# Mutating a minibinder against a Frankia NUDIX hydrolase

The target was a NUDIX hydrolase from an unclassified Frankia.

Target sequence: MTVSRCAGGSRRSPTSWRRPGRAGDRMVMAGRQQCERKMCGSGGASVAGQQSGDSVRLAARVVLLHTSGAVLLQLHGGPHEPHWACPGGGIEPGEDPLAAARRELLEETGRDDEPGDQLWEWRHRFFFAGEPVTQHETYFLARTASRHVPRHLPDPEDGIVLRAWLTTGEIRRLAEPVWPPDLPDLVDRLG

Starting minibinder sequence: MSKEEKKRKRRKRYRFLIRKILEPIYEMGADTEEELLAKIEPTEETREIFEEVLKEVIEKYGK

A model of the two together, with the target as the first chain:
């Protein structure tokens, strides 16, 4: 199953996301084909499938879901467009997406939760330093009973301003964009 | 641009964003500083800015 999940104006279909693993779940899966990790997982293939001349950036993120139903989000307030995102960031050359998600969670929050199931992928386009970038993001689930965020100094260039534990209802009310835009719907479907 | 000027601009930007976030959340039903702090947490870099803005928001809305 190779259908990427995109929301918020991406040209990906309404399937929103796909599960690249062996998924029998009712989670929003379009199926499961290309999925040992379609454009993810093939090491050194970061520009494979680049389409319109945009650079392609691969990223991995952790949906850190608390037993209350809240998800950890971080407000990014760099000099560009502010947005809320799950902990995560760029996948390094030779790094698999799960390893990147684990590393970014630790680097940004100081937490060492172990990400598990891959949930969905999201491809979107944004402008960075005036240039268009296509970013393909892979999301992993980690469940927790603790909302503690250790005292930790993320890299100032990451531009993280706040952290918040928000339920899906609270996410829908945020004024700044959320990445992906349909995150609250996606999280609701995790059950 | 100097290191100090970059830090000053970043502080101003963060202050603006923090206020933009805290006011609506306070209005959504947070009755105390403790409730706001249970949902929203600064980083170590933004803690002082956050505390300043939180105090201002609470004073403005009278809770």
């Amino acid at each position: 199953m190779t259908v990427s999940r995109c929301a918020g104006g991406s040209r990906r279909s309404p399937t929103s996301w796909r599960r690249p693993g062996r998924a029998g779940d009712r989670m929003v899966m379009a199926g499961r084909q290309q999925c040992e990790r379609k454009m993810c997982g093939s090491g050194g293939a970061s520009v494979a499938g680049q389409q319109s001349g945009d650079s392609v950036r691969l990223a991995a993120r952790v949906v850190l879901l608390h037993t209350s139903g809240a998800v950890l989000l971080q407000l990014h307030g760099g000099p560009h467009e502010p947005h809320w995102a799950c902990p995560g960031g760029g996948i390094e050359p030779g790094e698999d997406p799960l390893a990147a998600a684990r590393r970014e969670l630790l680097e940004e929050t100081g937490r060492d939760d172990e990400p598990g199931d891959q949930l969905w992928e999201w491809r979107h386009r944004f402008f960075f330093a005036g240039e268009p970038v296509t970013q393909h993001e892979t999301y992993f689930l980690a469940r927790t009973a603790s909302r503690h965020v250790p005292r930790h100094l993320p890299d100032p260039e990451d531009g993280i301003v706040l952290r918040a534990w928000l339920t899906t209802g609270e996410i829908r009310r945020l004024a700044e964009p959320v990445w992906p835009p349909d995150l609250p719907d996606l999280v609701d479907r995790l059950g | 641009m100097s290191k100090e000027e970059k830090k000053r601009k970043r502080r101003k930007r963060y202050r603006f964003l923090i206020r933009k976030i805290l006011e609506p959340i306070y209005e959504m039903g947070a009755d105390t500083e403790e409730e706001l702090l249970a949902k929203i947490e600064p980083t170590e870099e933004t803690r002082e800015i956050f505390e300043e803005v939180l105090k201002e928001v609470i004073e403005k809305y009278g809770k």

Structures and outcomes were computed rather than measured, with each mutation's effect inferred from a model's assessment of the predicted interface.

1. Histidine in place of Pro42, in the binder's strand, made the candidate less likely to bind, by the model. Proline had only grazed the target's Val161, Leu162 and Arg163, and histidine's contacts were similarly light. The pose shifted, however, and the binder's Ile18, Thr43 and Glu44 lost packing contacts, which may have outweighed those gained. The starting design remained the template.

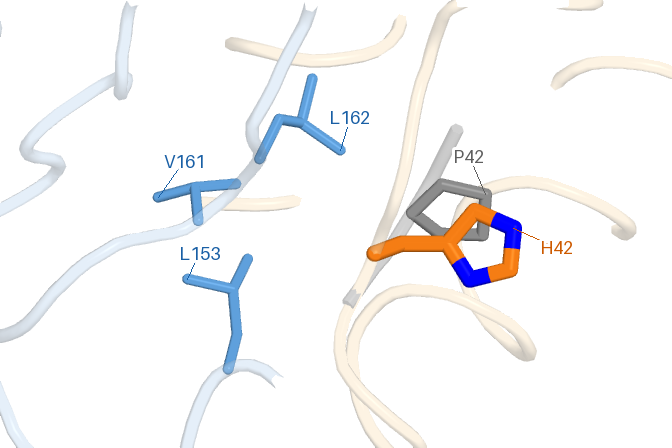
Histidine (orange) in place of Pro42 (gray), with the target's Leu153, Val161 and Leu162 (blue) and the old binder laid onto the new pose. Dashes in these pictures mark polar contacts in a single prediction; the description keeps to bonds found in a majority of the models.

2. Asparagine in place of Arg13, in the first helix, left the predicted chance of binding about the same. Arginine had hydrogen-bonded to the backbone of the target's Gly77 and rested against Gly78 and Pro79, whereas asparagine made no lasting contact. Those interactions therefore seemed dispensable, though the template kept arginine.

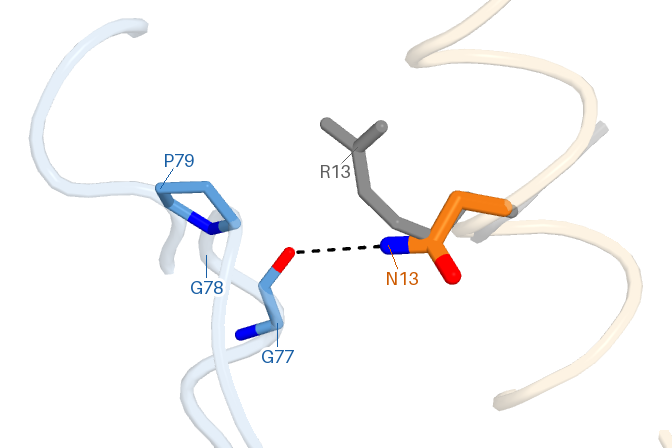
Asparagine in place of Arg13, with the target's Gly77, Gly78 and Pro79.

3. With histidine in place of Glu41, in the strand, the model judged binding more likely. The backbone-to-backbone hydrogen bond with the target's Arg163 persisted, while histidine added packing against its Val149 and a hydrogen bond to its Arg147 backbone. A ring that can both pack and hydrogen-bond probably suited this spot better than a carboxylate. This candidate became the template.

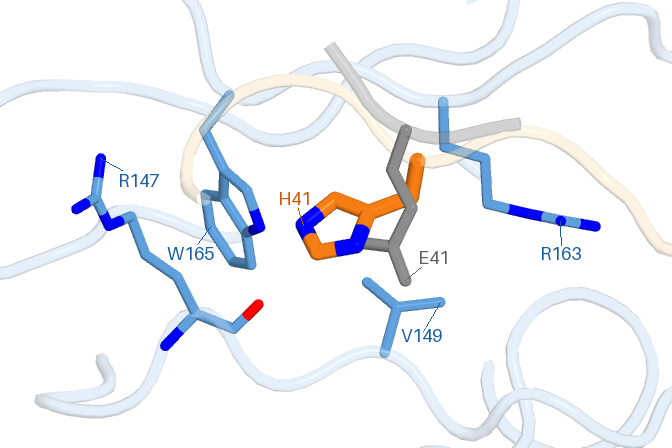
Histidine in place of Glu41, with the target's Arg147, Val149, Arg163 and Trp165.

4. Tyrosine in place of Arg47, in the third helix, made little difference to predicted binding. Arginine had sat near the target's Arg151, another positive charge, while tyrosine packed against it. Removing an apparent repulsion brought no clear benefit, and the mutation was not kept.

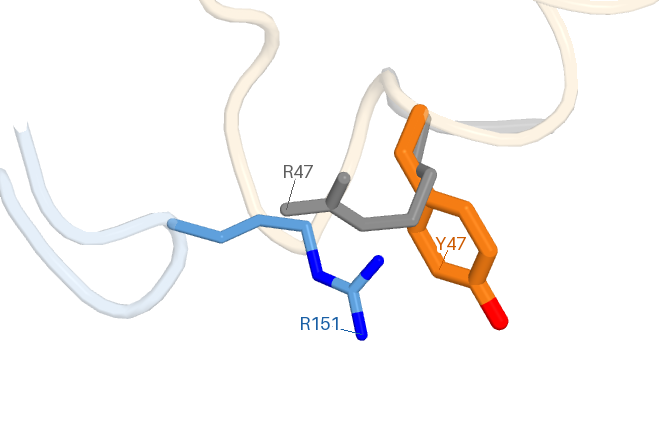
Tyrosine in place of Arg47, with the target's Arg151.

5. Valine in place of Leu17, arginine in place of Lys20 and arginine in place of Ile21, all in the first helix, made binding far less likely, by the model. In the template, Leu17 had touched the target's Pro82 and Glu176, Lys20 had formed a salt bridge with that glutamate, and Ile21 had lain against the target's Trp84 and Leu162. The candidate could not be placed reliably. Putting a charge against hydrophobic residues at position 21 was a plausible cause, but no mutation was tested alone. None was kept.

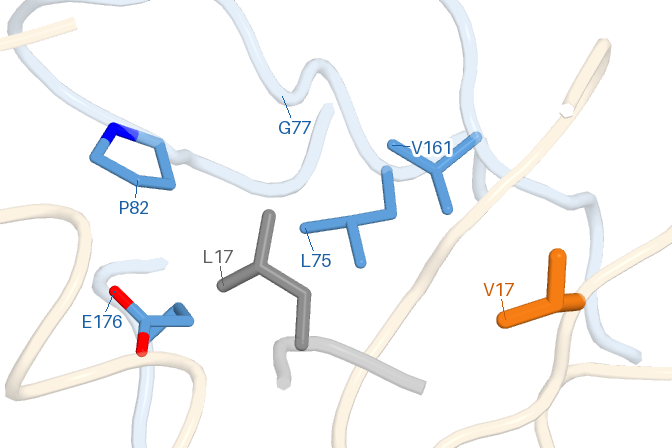
Valine in place of Leu17, laid onto the earlier pose, with the target's Leu75, Gly77, Pro82, Val161 and Glu176.

6. A candidate with valine in place of Ile40, in the strand, was about as likely to bind as the template, by the model. Both branched hydrophobic side chains packed against the target's Leu162, suggesting that isoleucine's extra carbon mattered little. The template retained Ile40.

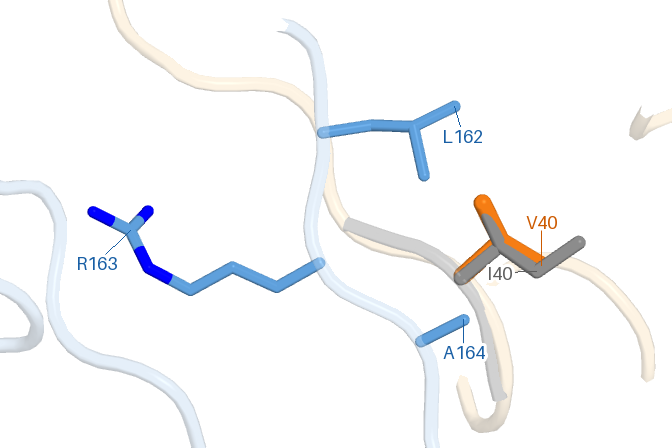
Valine in place of Ile40, with the target's Leu162, Arg163 and Ala164.

7. Histidine in place of Arg13, glutamine in place of Lys39 and tyrosine in place of Thr43 together left the candidate much less likely to bind, by the model. His13 still hydrogen-bonded to the target's Gly77 but lost the neighbouring packing. In the second helix, Gln39 reduced a salt bridge with the target's Glu170 to a hydrogen bond. In the loop after the strand, Tyr43 kept threonine's contact with the target's Ile160 and added others, including Glu108, Pro154 and Asp155. The lost charge or tyrosine's bulk may have hurt despite these additions. The template stood.

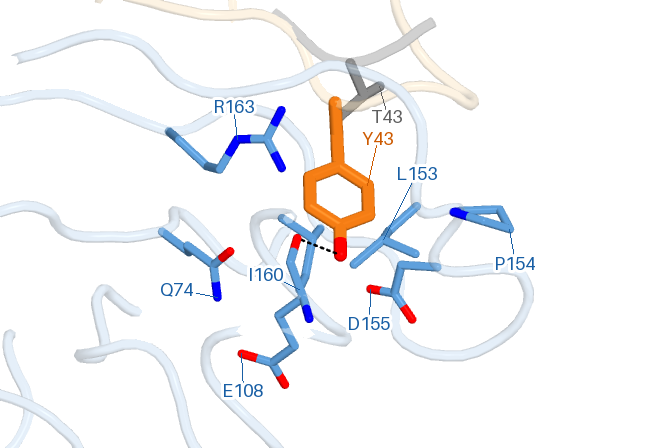
Tyrosine in place of Thr43, with target residues including Glu108, Pro154, Asp155, Ile160 and Arg163.

8. Given glutamine in place of Arg13, glycine in place of Tyr14 and phenylalanine in place of Lys39, the model found binding far less likely. Gln13 still reached the target's Gly77 and Gly78, but glycine gave up tyrosine's packing against the target's Gly77 and Val161. Phe39 kept the backbone bond to the target's Trp165 and met Leu166, while losing the Glu170 salt bridge. Lost packing, lost charge and glycine's tendency to loosen helices could all have contributed. These mutations were dropped.

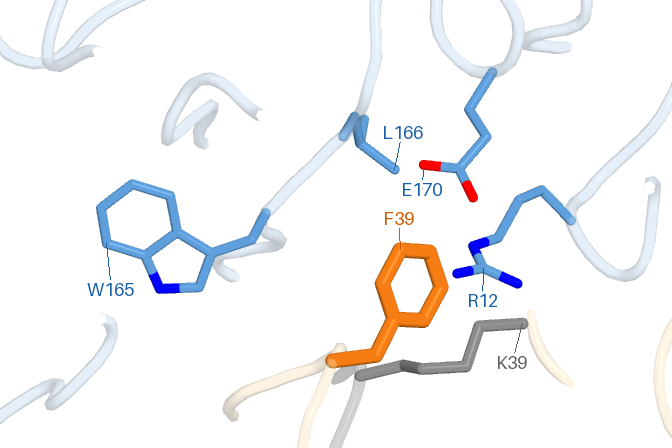
Phenylalanine in place of Lys39, with the target's Arg12, Trp165, Leu166 and Glu170 and the old binder laid onto the new pose.

9. Leucine in place of Ile21 gave a candidate more likely to bind, by the model. Both residues sat against the target's Trp84 and Leu162, so the contacts did not explain the gain. Leucine branches farther from the backbone, and may have fitted better or steadied the helix. It joined His41 in the template.

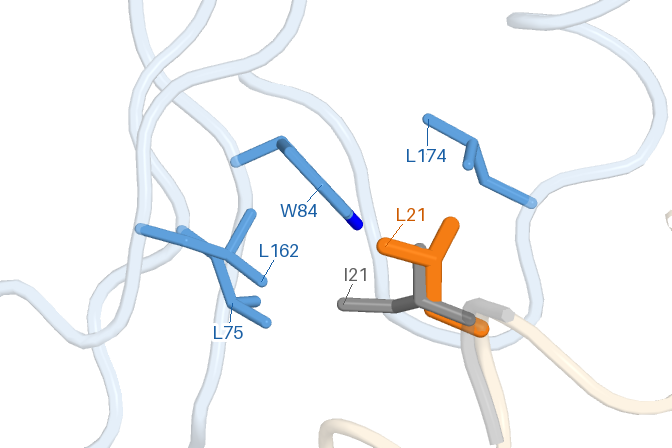
Leucine in place of Ile21, with the target's Leu75, Trp84, Leu162 and Leu174.

10. Isoleucine in place of Leu17, glutamate in place of Ile40 and aspartate in place of Pro42 sharply lowered the modelled likelihood of binding. No dependable pose emerged. Leu17 had contacted the target's Gly77, Pro82 and Glu176, while Ile40 and, more lightly, Pro42 had met its Leu162. Acidic groups probably suited that hydrophobic neighbour poorly, although the mutation at position 17 could also have mattered. The template was unchanged.

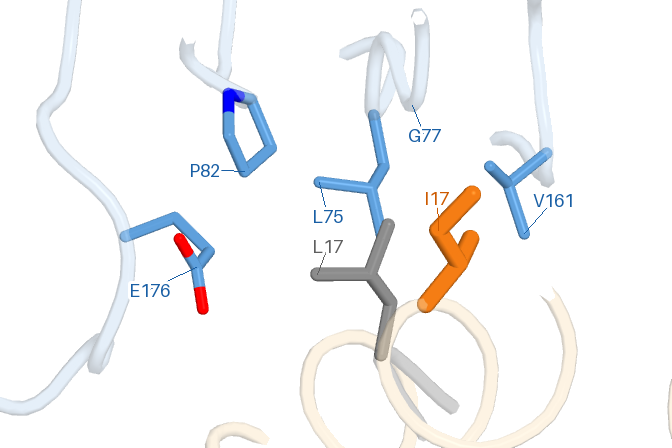
Isoleucine in place of Leu17, laid onto the earlier pose, with the target's Leu75, Gly77, Pro82, Val161 and Glu176.

11. Aspartate in place of Glu44, in the third helix, made binding neither clearly more nor less likely in the model. Glutamate had only brushed the target's Arg151, whereas aspartate formed a salt bridge with it and touched nearby Leu153. As with Tyr47, engaging this part of the target seemed to add little, and Glu44 stayed.

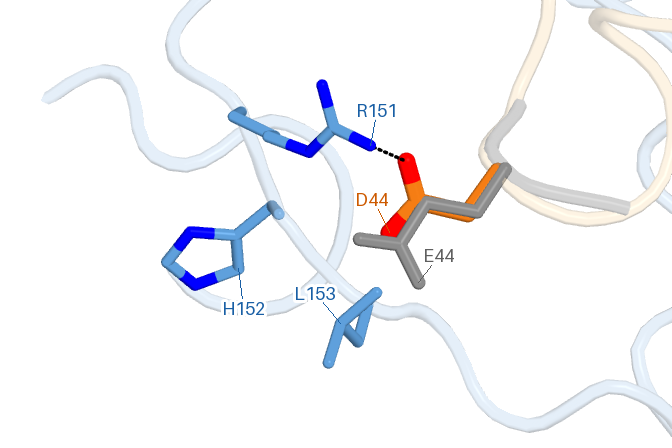
Aspartate in place of Glu44, with the target's Arg151, His152 and Leu153.

12. With methionine in place of Ile18, in the first helix, the prediction hardly moved. Either side chain packed against the target's Val161, suggesting some tolerance for different hydrophobic shapes. Methionine was not carried forward.

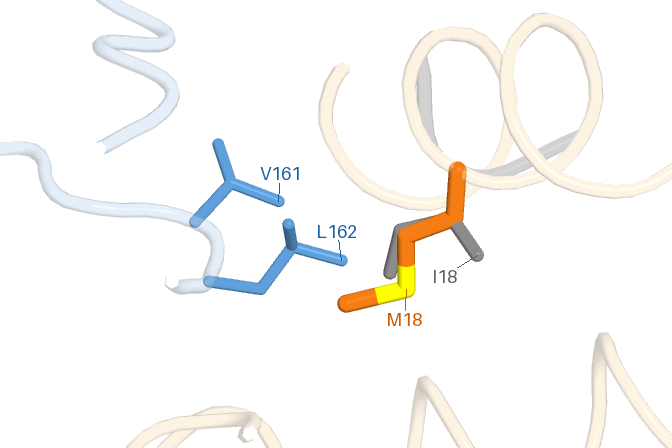
Methionine in place of Ile18, with the target's Val161 and Leu162.

13. Methionine in place of Pro24, leucine in place of Ile25 and valine in place of Ala30 made the candidate more likely to bind, by the model. None of the old residues had consistently touched the target. Now Met24 and Leu25, in the first helix, packed against the target's Arg173 and Glu170 respectively, and Val30, in the following loop, grazed that glutamate. The binder's Glu35 also gained a salt bridge with the target's Arg147. Broader packing and removal of a helix-disrupting proline may both have helped, though their effects were not separated. All three mutations entered the template.

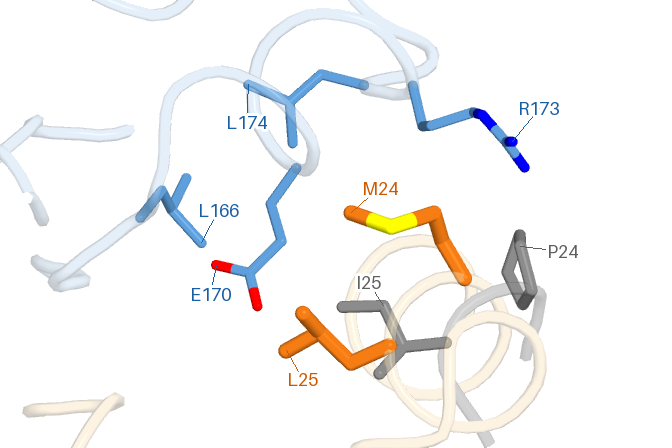
Methionine in place of Pro24 and leucine in place of Ile25, with the target's Leu166, Glu170, Arg173 and Leu174.

14. Phenylalanine in place of His41 left binding far less likely, according to the model. Histidine had engaged the target's Arg147, Val149 and Arg163, but this candidate had no trustworthy pose for comparison. Phenylalanine's ring is larger and lacks hydrogen-bonding nitrogens, so size or polarity may have been decisive. His41 was retained.

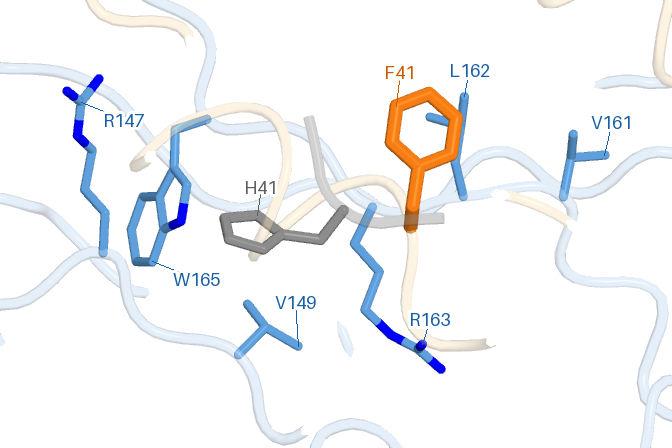
Phenylalanine in place of His41, laid onto the earlier pose, with target residues including Arg147, Val149 and Arg163.

15. Phenylalanine in place of Met24 left the modelled chance of binding essentially level. The ring kept contact with the target's Arg173 and reached its Glu170 and Leu174, while the binder's Leu25 lost its packing against that glutamate. The changes may have cancelled out, and Met24 stayed.

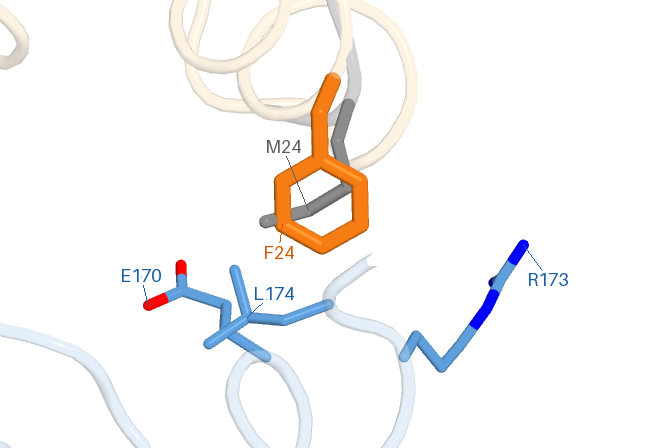
Phenylalanine in place of Met24, with the target's Glu170, Arg173 and Leu174.

The best design was candidate 13, carrying Leu21, Met24, Leu25, Val30 and His41. By the model, it was far more likely to bind than the starting design, and its interface was predicted with confidence.

Final sequence: MSKEEKKRKRRKRYRFLIRKLLEMLYEMGVDTEEELLAKIHPTEETREIFEEVLKEVIEKYGK

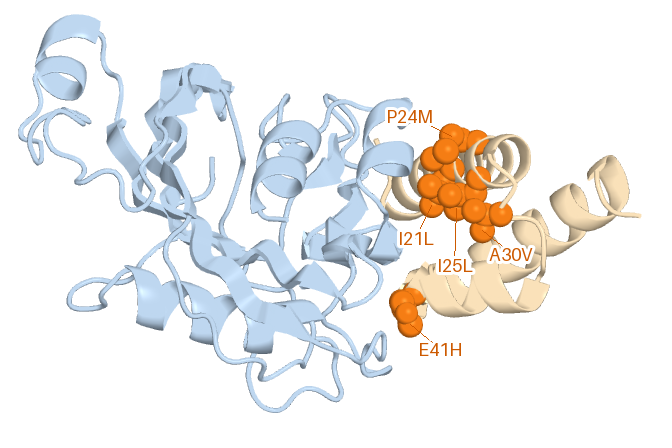
The final complex, with the target pale blue, the binder pale orange and side chains that differ from the start as orange spheres.

The predictions favored a binder whose backbone hydrogen-bonded to the target's Arg163 and Trp165. Along that stretch of the binder, histidine was preferred to glutamate or phenylalanine at position 41, proline to histidine at 42, and either isoleucine or valine served at 40. In the first helix, they favored leucine at 21 against the target's Trp84 and Leu162, and accepted isoleucine or methionine at 18. Hydrophobic residues at 24 and 25 that reached the target's Arg173 and Glu170 were favored as a group with Val30.

The combinations to avoid, by the model, included those that put charges at binder positions 21 or 40, or removed the Lys39 salt bridge while stripping Tyr14 or enlarging Thr43, although none of these mutations was tested alone. Single mutations at binder positions 13, 44 and 47 changed contacts with little effect on predicted binding.